Interviewer: The target is 4a-hydroxytetrahydrobiopterin dehydratase from Thiotrichaceae, possibly a single domain of it: MSAENLDQAWKVSKRPANISRSFQFETYDALRQFLDDLADVSEKAGYYPNLNFTRTQVNVSIESDADELGSREYQFAEQTDALLTQQAA

The starting design is an 83-residue minibinder: SNEKIEELMEEIDDFEENGEKSLSKYEKLKKVLKMRDKMVEIMDENGVDDDEPLEVEFGDGKEIVNKMKKKLQKLLNKIAKLQ

This is the structural model for those sequences.
């Protein structure tokens, strides 16, 4: 997975190597379902992002333990984004 | 409403005692989300609509509990000001 395929809403930073995105929802119930689904993605991937959330907004932060972001981080971000498509479908 | 607050306090204490010892990261997250559900109910019942972020970082279960306790204390302070 490459950065080219990643939604532009993901913000990339360095030192520490990090990509993050804020997700906004209309209701707590929608946010809550998203977080449940993300927990499942995290368990399957064996990776848990840092989360910072209010009633209707969550910032998902993916950090690399290496000096640079790699395919693992971008793949997790893609899997996270896919949750929005699943809810809309 | 005071009953829900006391129940939430007990859930947080139980999570602190048991969550650090035995729960997976998945189980910890699911419990945090359930406790957050109760906080939202308490906020709605008391007319609190200020919503400060809850930070969840995996790697230290004590850190999650401390964040939950801080969030609860801030909520209690807001409720007291409305009374």
């Amino acid at each position: 997975m490459s950065a080219e395929n990643l939604d532009q809403a993901w913000k990339v930073s360095k030192r520490p190597a990090n990509i993050s995105r804020s997700f906004q929802f209309e209701t707590y119930d929608a946010l809550r379902q998203f977080l449940d689904d993300l927990a499942d993605v995290s368990e399957k991937a064996g990776y848990y992002p840092n989360l910072n959330f209010t009633r209707t907004q969550v910032n998902v932060s993916i950090e690399s333990d290496a000096d640079e972001l790699g395919s693992r981080e971008y793949q997790f971000a893609e899997q996270t984004d896919a949750l929005l498509t699943q809810q809309a479908a | 409403s005071n009953e829900k607050i006391e129940e939430l306090m007990e859930e947080i204490d139980d999570f602190e005692e048991n969550g650090e010892k035995s729960l997976s990261k998945y189980e910890k997250l699911k419990k945090v989300l359930k406790m957050r559900d109760k906080m939202v109910e308490i906020m709605d019942e008391n007319g609190v609509d200020d919503d400060e972020p809850l930070e969840v970082e995996f790697g230290d279960g004590k850190e999650i509990v401390n964040k939950m306790k801080k969030k609860l204390q801030k909520l209690l302070n807001k409720i007291a000001k409305l009374q």

Where do they meet?

Designer: The binder's second helix lies against a helical surface of the target, including Tyr28, Arg32 and Ala39, and reaches the target's loop residue Tyr48. A binder strand pairs with the target strand at Leu51 and Phe53. Every structure here, and every gain, loss or lack of change, is a computed estimate rather than a measurement.

Interviewer: Each trial alters the incumbent, the best binder so far. What comes of aspartate 37 to methionine?

Designer: Predicted affinity falls sharply. From the second helix, aspartate hydrogen bonds to target Tyr28 and forms a salt bridge with target Arg32. Methionine rests against both but makes neither polar interaction, which probably explains the loss.

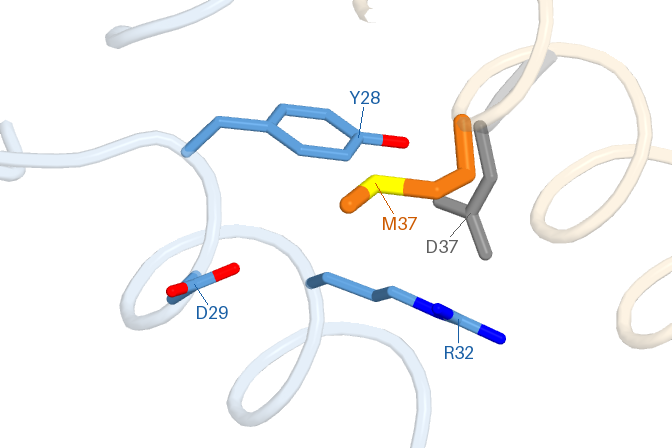
Aspartate 37 to methionine, with the old side chain gray, the new one orange, and target Tyr28, Asp29 and Arg32 blue. Each close-up shows one of several predicted models, with close polar atoms joined by dashes; the text counts only contacts that most of the models share.

Interviewer: And tyrosine 26 to arginine, on the same helix?

Designer: Predicted affinity holds steady, so tyrosine stays. It contacts target Ala39, Asp40 and Glu43, with hydrogen bonds to Asp40 and Tyr48. Arginine instead pairs with both acids, while binder Lys30 loses its salt bridge to target Asp36. These changes may cancel.

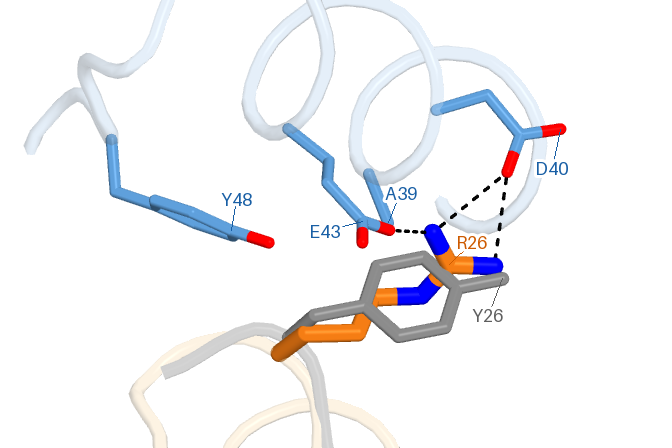
Tyrosine 26 to arginine, near target Asp40 and Glu43.

Interviewer: What about leucine 29 to phenylalanine?

Designer: The modelled interface improves, and this becomes the incumbent. Leucine reaches from the second helix to target Ala39 and Leu51, and phenylalanine adds Leu38 and Tyr48. Binder Phe58 also gains target Leu51, although binder Asp51 lets go of target Arg55. The larger ring seems to fill this hydrophobic patch more completely.

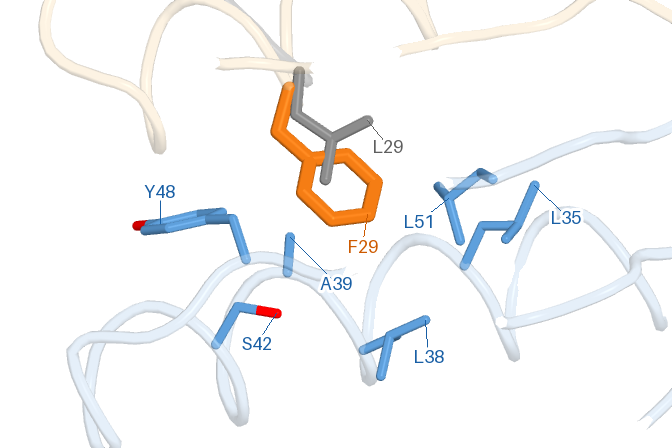
Leucine 29 to phenylalanine, among target Leu38, Ala39, Tyr48 and Leu51.

Interviewer: In the strand, leucine 54 to alanine?

Designer: That design is predicted to bind far more weakly. Both residues touch target Phe53 and share a backbone hydrogen bond with it, so the contacts alone don't explain the drop. Alanine's methyl group presumably covers less of the ring.

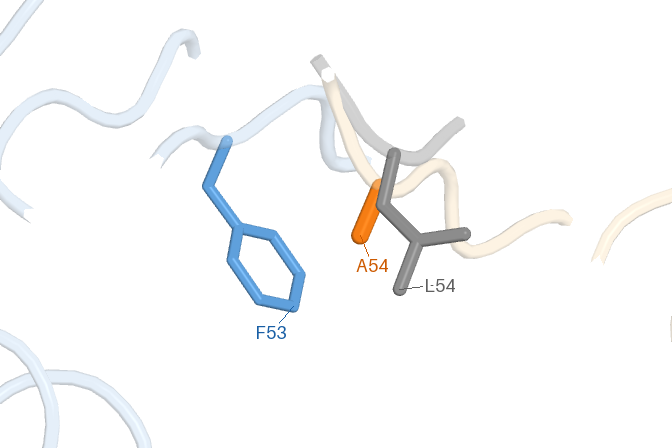
Leucine 54 to alanine, beside target Phe53.

Interviewer: And leucine 54 to isoleucine?

Designer: It underperforms in silico. The interactions with target Phe53 persist, but binder Phe29 loses contact with target Leu38. Isoleucine matches leucine's size and branches closer to the backbone, suggesting that shape matters here as well as bulk.

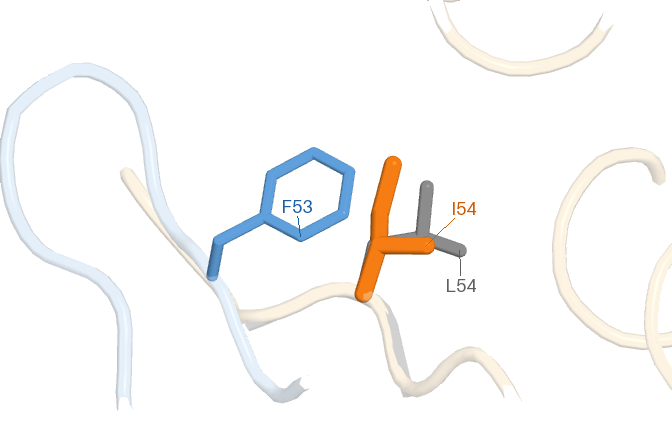
Leucine 54 to isoleucine, beside target Phe53.

Interviewer: How does methionine 43 to glutamate fare?

Designer: Predicted affinity is about the same, and methionine stays. From the second helix it only grazes target Arg55, whereas glutamate forms a salt bridge. The cost of drawing those charges out of water may offset their attraction.

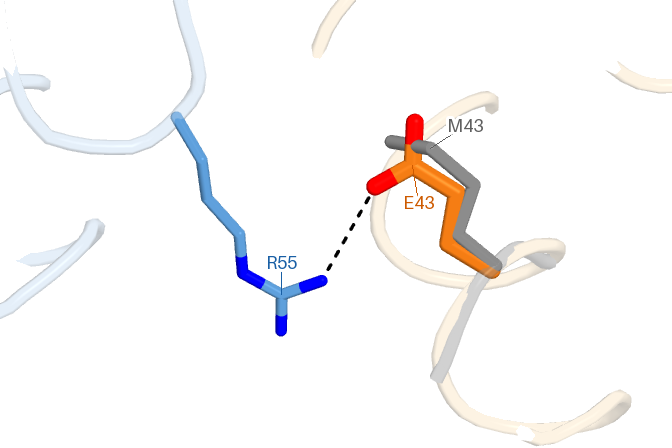
Methionine 43 to glutamate, near target Arg55.

Interviewer: What does tyrosine 26 to leucine do?

Designer: It matches the incumbent in silico and isn't adopted. Leucine still meets target Ala39, Glu43 and Tyr48, but cannot hydrogen bond to Asp40. Polar contacts elsewhere come and go. Tyrosine's hydroxyl appears dispensable.

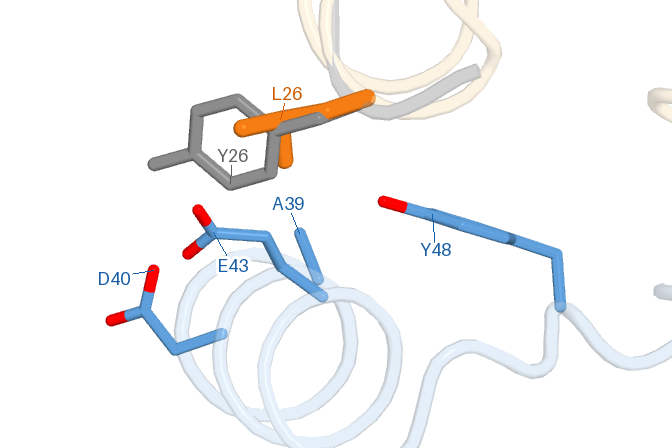
Tyrosine 26 to leucine, with target Ala39, Asp40, Glu43 and Tyr48.

Interviewer: Lysine 25 to tryptophan, together with aspartate 51 to asparagine?

Designer: The modelled interface deteriorates. On the second helix, lysine leans on target Tyr48, and tryptophan adds Ala39 and Ser42. However, binder Phe29 trades target Leu38 and Tyr48 for Phe53, and binder Tyr26 loses its backbone hydrogen bond to Tyr48. Loop position 51 gives up a marginal contact with target Thr54. The bulky ring may displace its neighbours, but neither substitution is isolated.

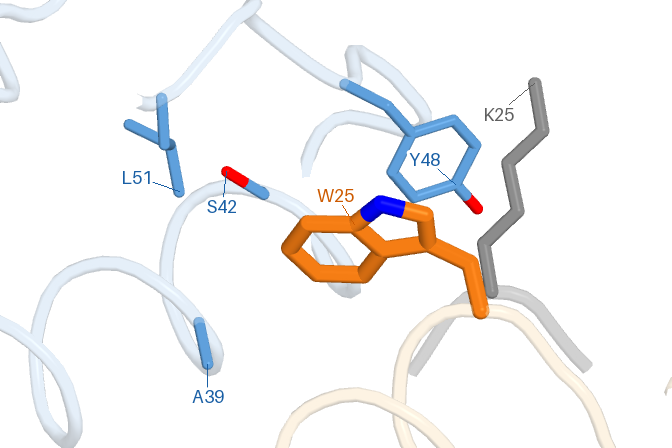
Lysine 25 to tryptophan, near target Ala39, Ser42 and Tyr48.

Interviewer: And lysine 25 to phenylalanine alone?

Designer: Predicted affinity falls steeply. The ring keeps lysine's contact with target Tyr48, but binder Tyr26 and Phe29 suffer the same losses as in the tryptophan trial, despite new contacts elsewhere. An aromatic residue here seems to unsettle the adjacent packing.

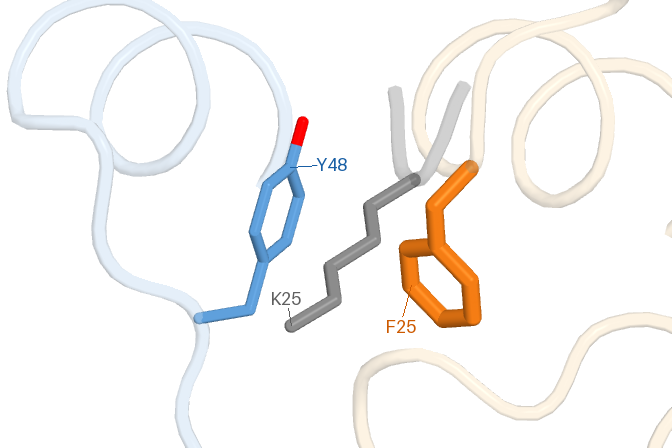
Lysine 25 to phenylalanine, beside target Tyr48.

Interviewer: What about arginine 36 to serine with aspartate 49 to glutamate?

Designer: Predicted affinity rises, and both substitutions join Phe29 in the incumbent. Arginine, on the second helix, lies against target Tyr28 and Phe53. Serine keeps the Phe53 contact and hydrogen bonds to Tyr28, while binder Tyr26 settles against target Tyr48. Loop position 49 has no lasting contact either way. The new hydrogen bond is a plausible cause, but the credit cannot be divided.

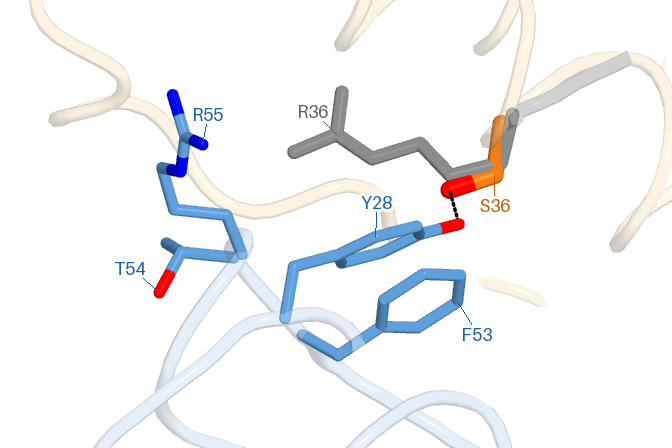
Arginine 36 to serine, near target Tyr28 and Phe53.

Interviewer: Leucine 54 to isoleucine with glutamate 55 to isoleucine?

Designer: This pair underperforms in silico. Binder Ile55 rests on target Asn52, which glutamate only brushes, and position 54 retains target Phe53. Binder Val56 gains a contact, while Tyr26, Pro53 and Phe58 lose packing. The penalty already seen for Ile54 could account for the result.

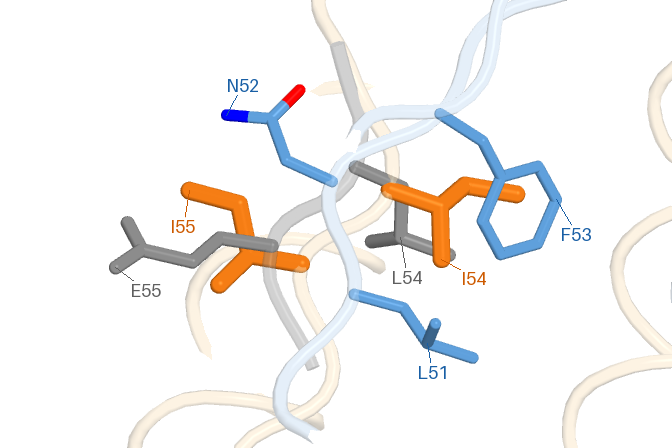
Leucine 54 and glutamate 55 to isoleucine, along target Leu51, Asn52 and Phe53.

Interviewer: In the following loop, glutamate 57 to lysine?

Designer: The modelled interface is no better or worse, so glutamate remains. Either side chain lies against target Asn50, a neutral partner that apparently tolerates both charges.

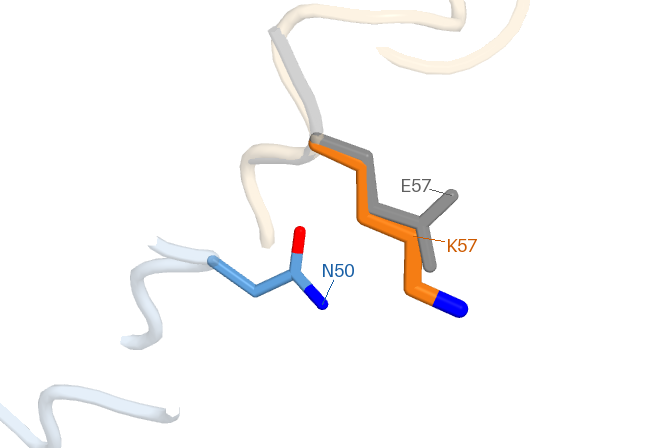
Glutamate 57 to lysine, beside target Asn50.

Interviewer: What happens with phenylalanine 29 to valine?

Designer: The variant is predicted to bind more weakly. In the incumbent, the ring spans target Leu35, Leu38, Ala39, Tyr48 and Leu51. Valine reaches only Tyr48. As with leucine, a smaller side chain probably leaves this patch underfilled.

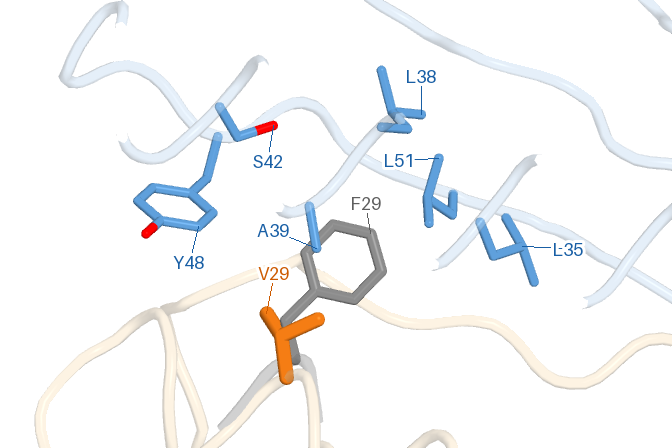
Phenylalanine 29 to valine, among target Leu35, Leu38, Ala39, Tyr48 and Leu51.

Interviewer: And lysine 25 to leucine alongside phenylalanine 29 to valine?

Designer: Predicted affinity falls here too. Leucine simply takes over lysine's contact with target Tyr48. Valine touches target Ala39 and Tyr48 but misses the leucines, so nothing seems to replace the ring.

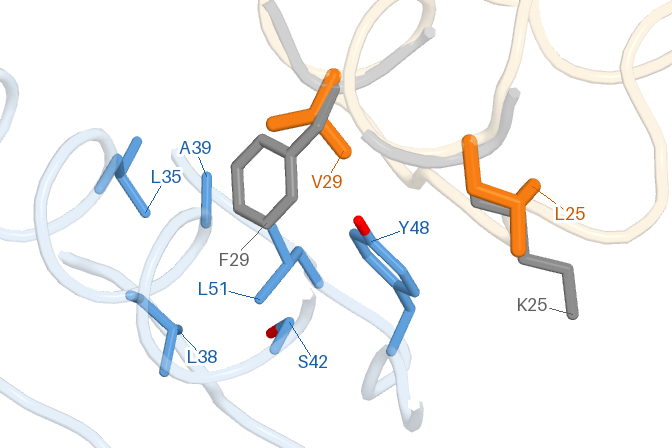
Lysine 25 to leucine and phenylalanine 29 to valine, near target Ala39 and Tyr48.

Interviewer: Isoleucine 5 to alanine with leucine 54 to isoleucine?

Designer: The modelled interface deteriorates. Position 5, in the first helix, has no stable target contact before or after. Binder Ile54 keeps target Phe53, but binder Tyr26 and Pro53 lose packing against target Tyr48 and Thr54, respectively. The outcome resembles that of Ile54 alone.

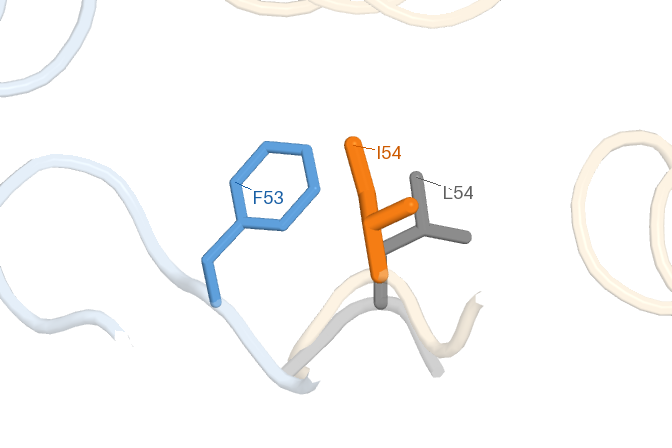
Leucine 54 to isoleucine, with target Phe53.

Interviewer: What about methionine 43 to glutamate with leucine 54 to isoleucine?

Designer: Together they underperform in silico. Glutamate forms a salt bridge to target Arg55 where methionine has no steady partner, and Ile54 still meets target Phe53. Binder Pro53 and Glu57 slip off target Thr54 and Asn50. The added charge pair apparently cannot compensate for isoleucine.

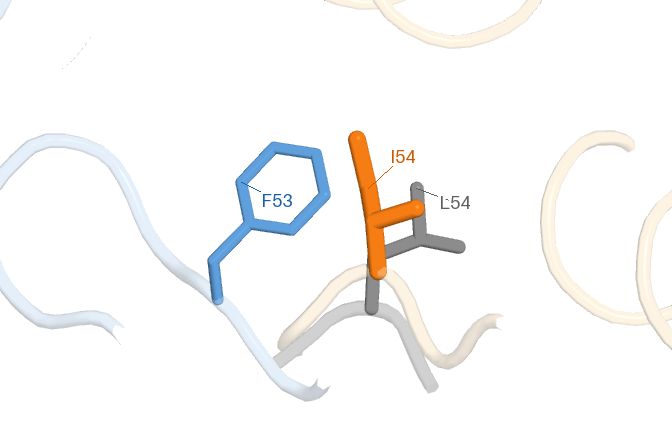
Leucine 54 to isoleucine, next to target Phe53.

Interviewer: How does phenylalanine 58 to methionine fare?

Designer: Predicted affinity hardly moves, and phenylalanine is retained. This loop residue touches target Tyr48 and Leu51, whereas methionine keeps only Tyr48. Binder Tyr26 and Glu57 also shed some packing, which suggests these contacts contribute little.

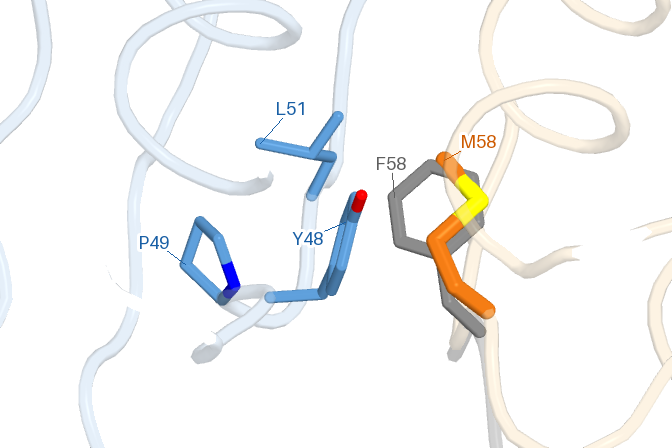
Phenylalanine 58 to methionine, near target Tyr48, Pro49 and Leu51.

Interviewer: And methionine 9 to arginine?

Designer: It is level with the incumbent in silico and isn't carried forward. Neither residue engages the target from this spot in the first helix, which fits a neutral result.

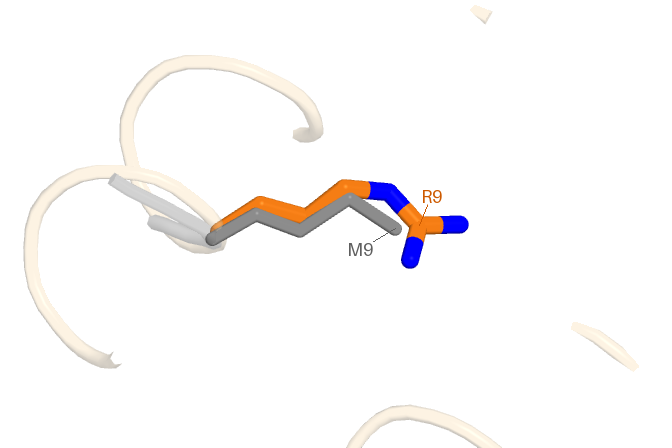
Methionine 9 to arginine, with no target residue close enough to draw.

Interviewer: Aspartate 37 to glutamate with aspartate 50 to leucine?

Designer: That design is predicted to bind much more weakly. Glutamate keeps the charge and still touches target Arg32, but loses the salt bridge and the hydrogen bonds to target Tyr28, perhaps because it is too long. In the loop, leucine abandons aspartate's contacts with target Thr54 and Arg55, including a hydrogen bond to the Arg55 backbone. Binder Phe29 and Leu33 lose packing too. Either substitution, or both, could be responsible.

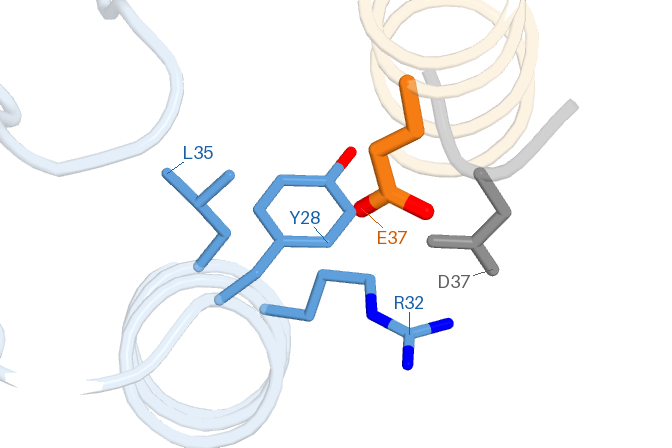
Aspartate 37 to glutamate, near target Tyr28, Arg32 and Leu35.

Interviewer: Which design comes out best overall?

Designer: The one carrying leucine 29 to phenylalanine, arginine 36 to serine and aspartate 49 to glutamate. It is predicted to bind more tightly than the start, and its interface is modelled with confidence. Its sequence is: SNEKIEELMEEIDDFEENGEKSLSKYEKFKKVLKMSDKMVEIMDENGVEDDEPLEVEFGDGKEIVNKMKKKLQKLLNKIAKLQ

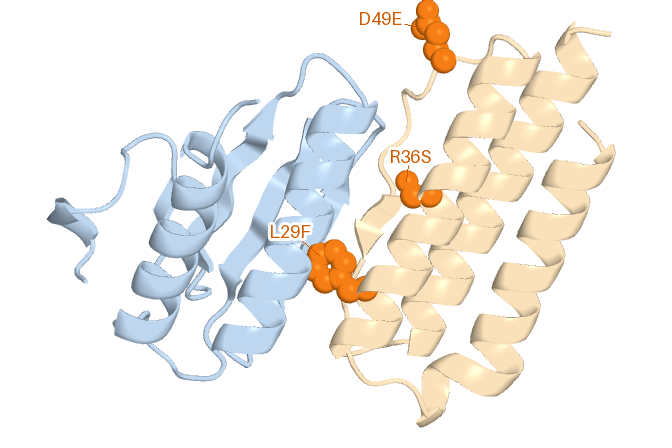
The final complex, with the target pale blue, the binder pale orange and the changed side chains as orange spheres.

Interviewer: So what does this target want from a binder?

Designer: The predictions favor a large hydrophobic ring at binder position 29, covering the target patch from Leu35 and Leu38 across to Tyr48 and Leu51. They favor a paired strand with leucine at 54 against target Phe53, and aspartate at 37 to engage target Tyr28 and Arg32. Serine at 36, bonding to target Tyr28, and aspartate at 50, bonding to the target's Arg55 backbone, also look useful, though that evidence comes from paired substitutions.

Binder positions 9, 26, 43, 57 and 58 tolerate the replacements tried, and new salt bridges at 26 or 43 bring no predicted gain. The predictions argue against aromatic residues at 25, a small side chain at 29, alanine or isoleucine at 54, and giving up the polar contacts at 37.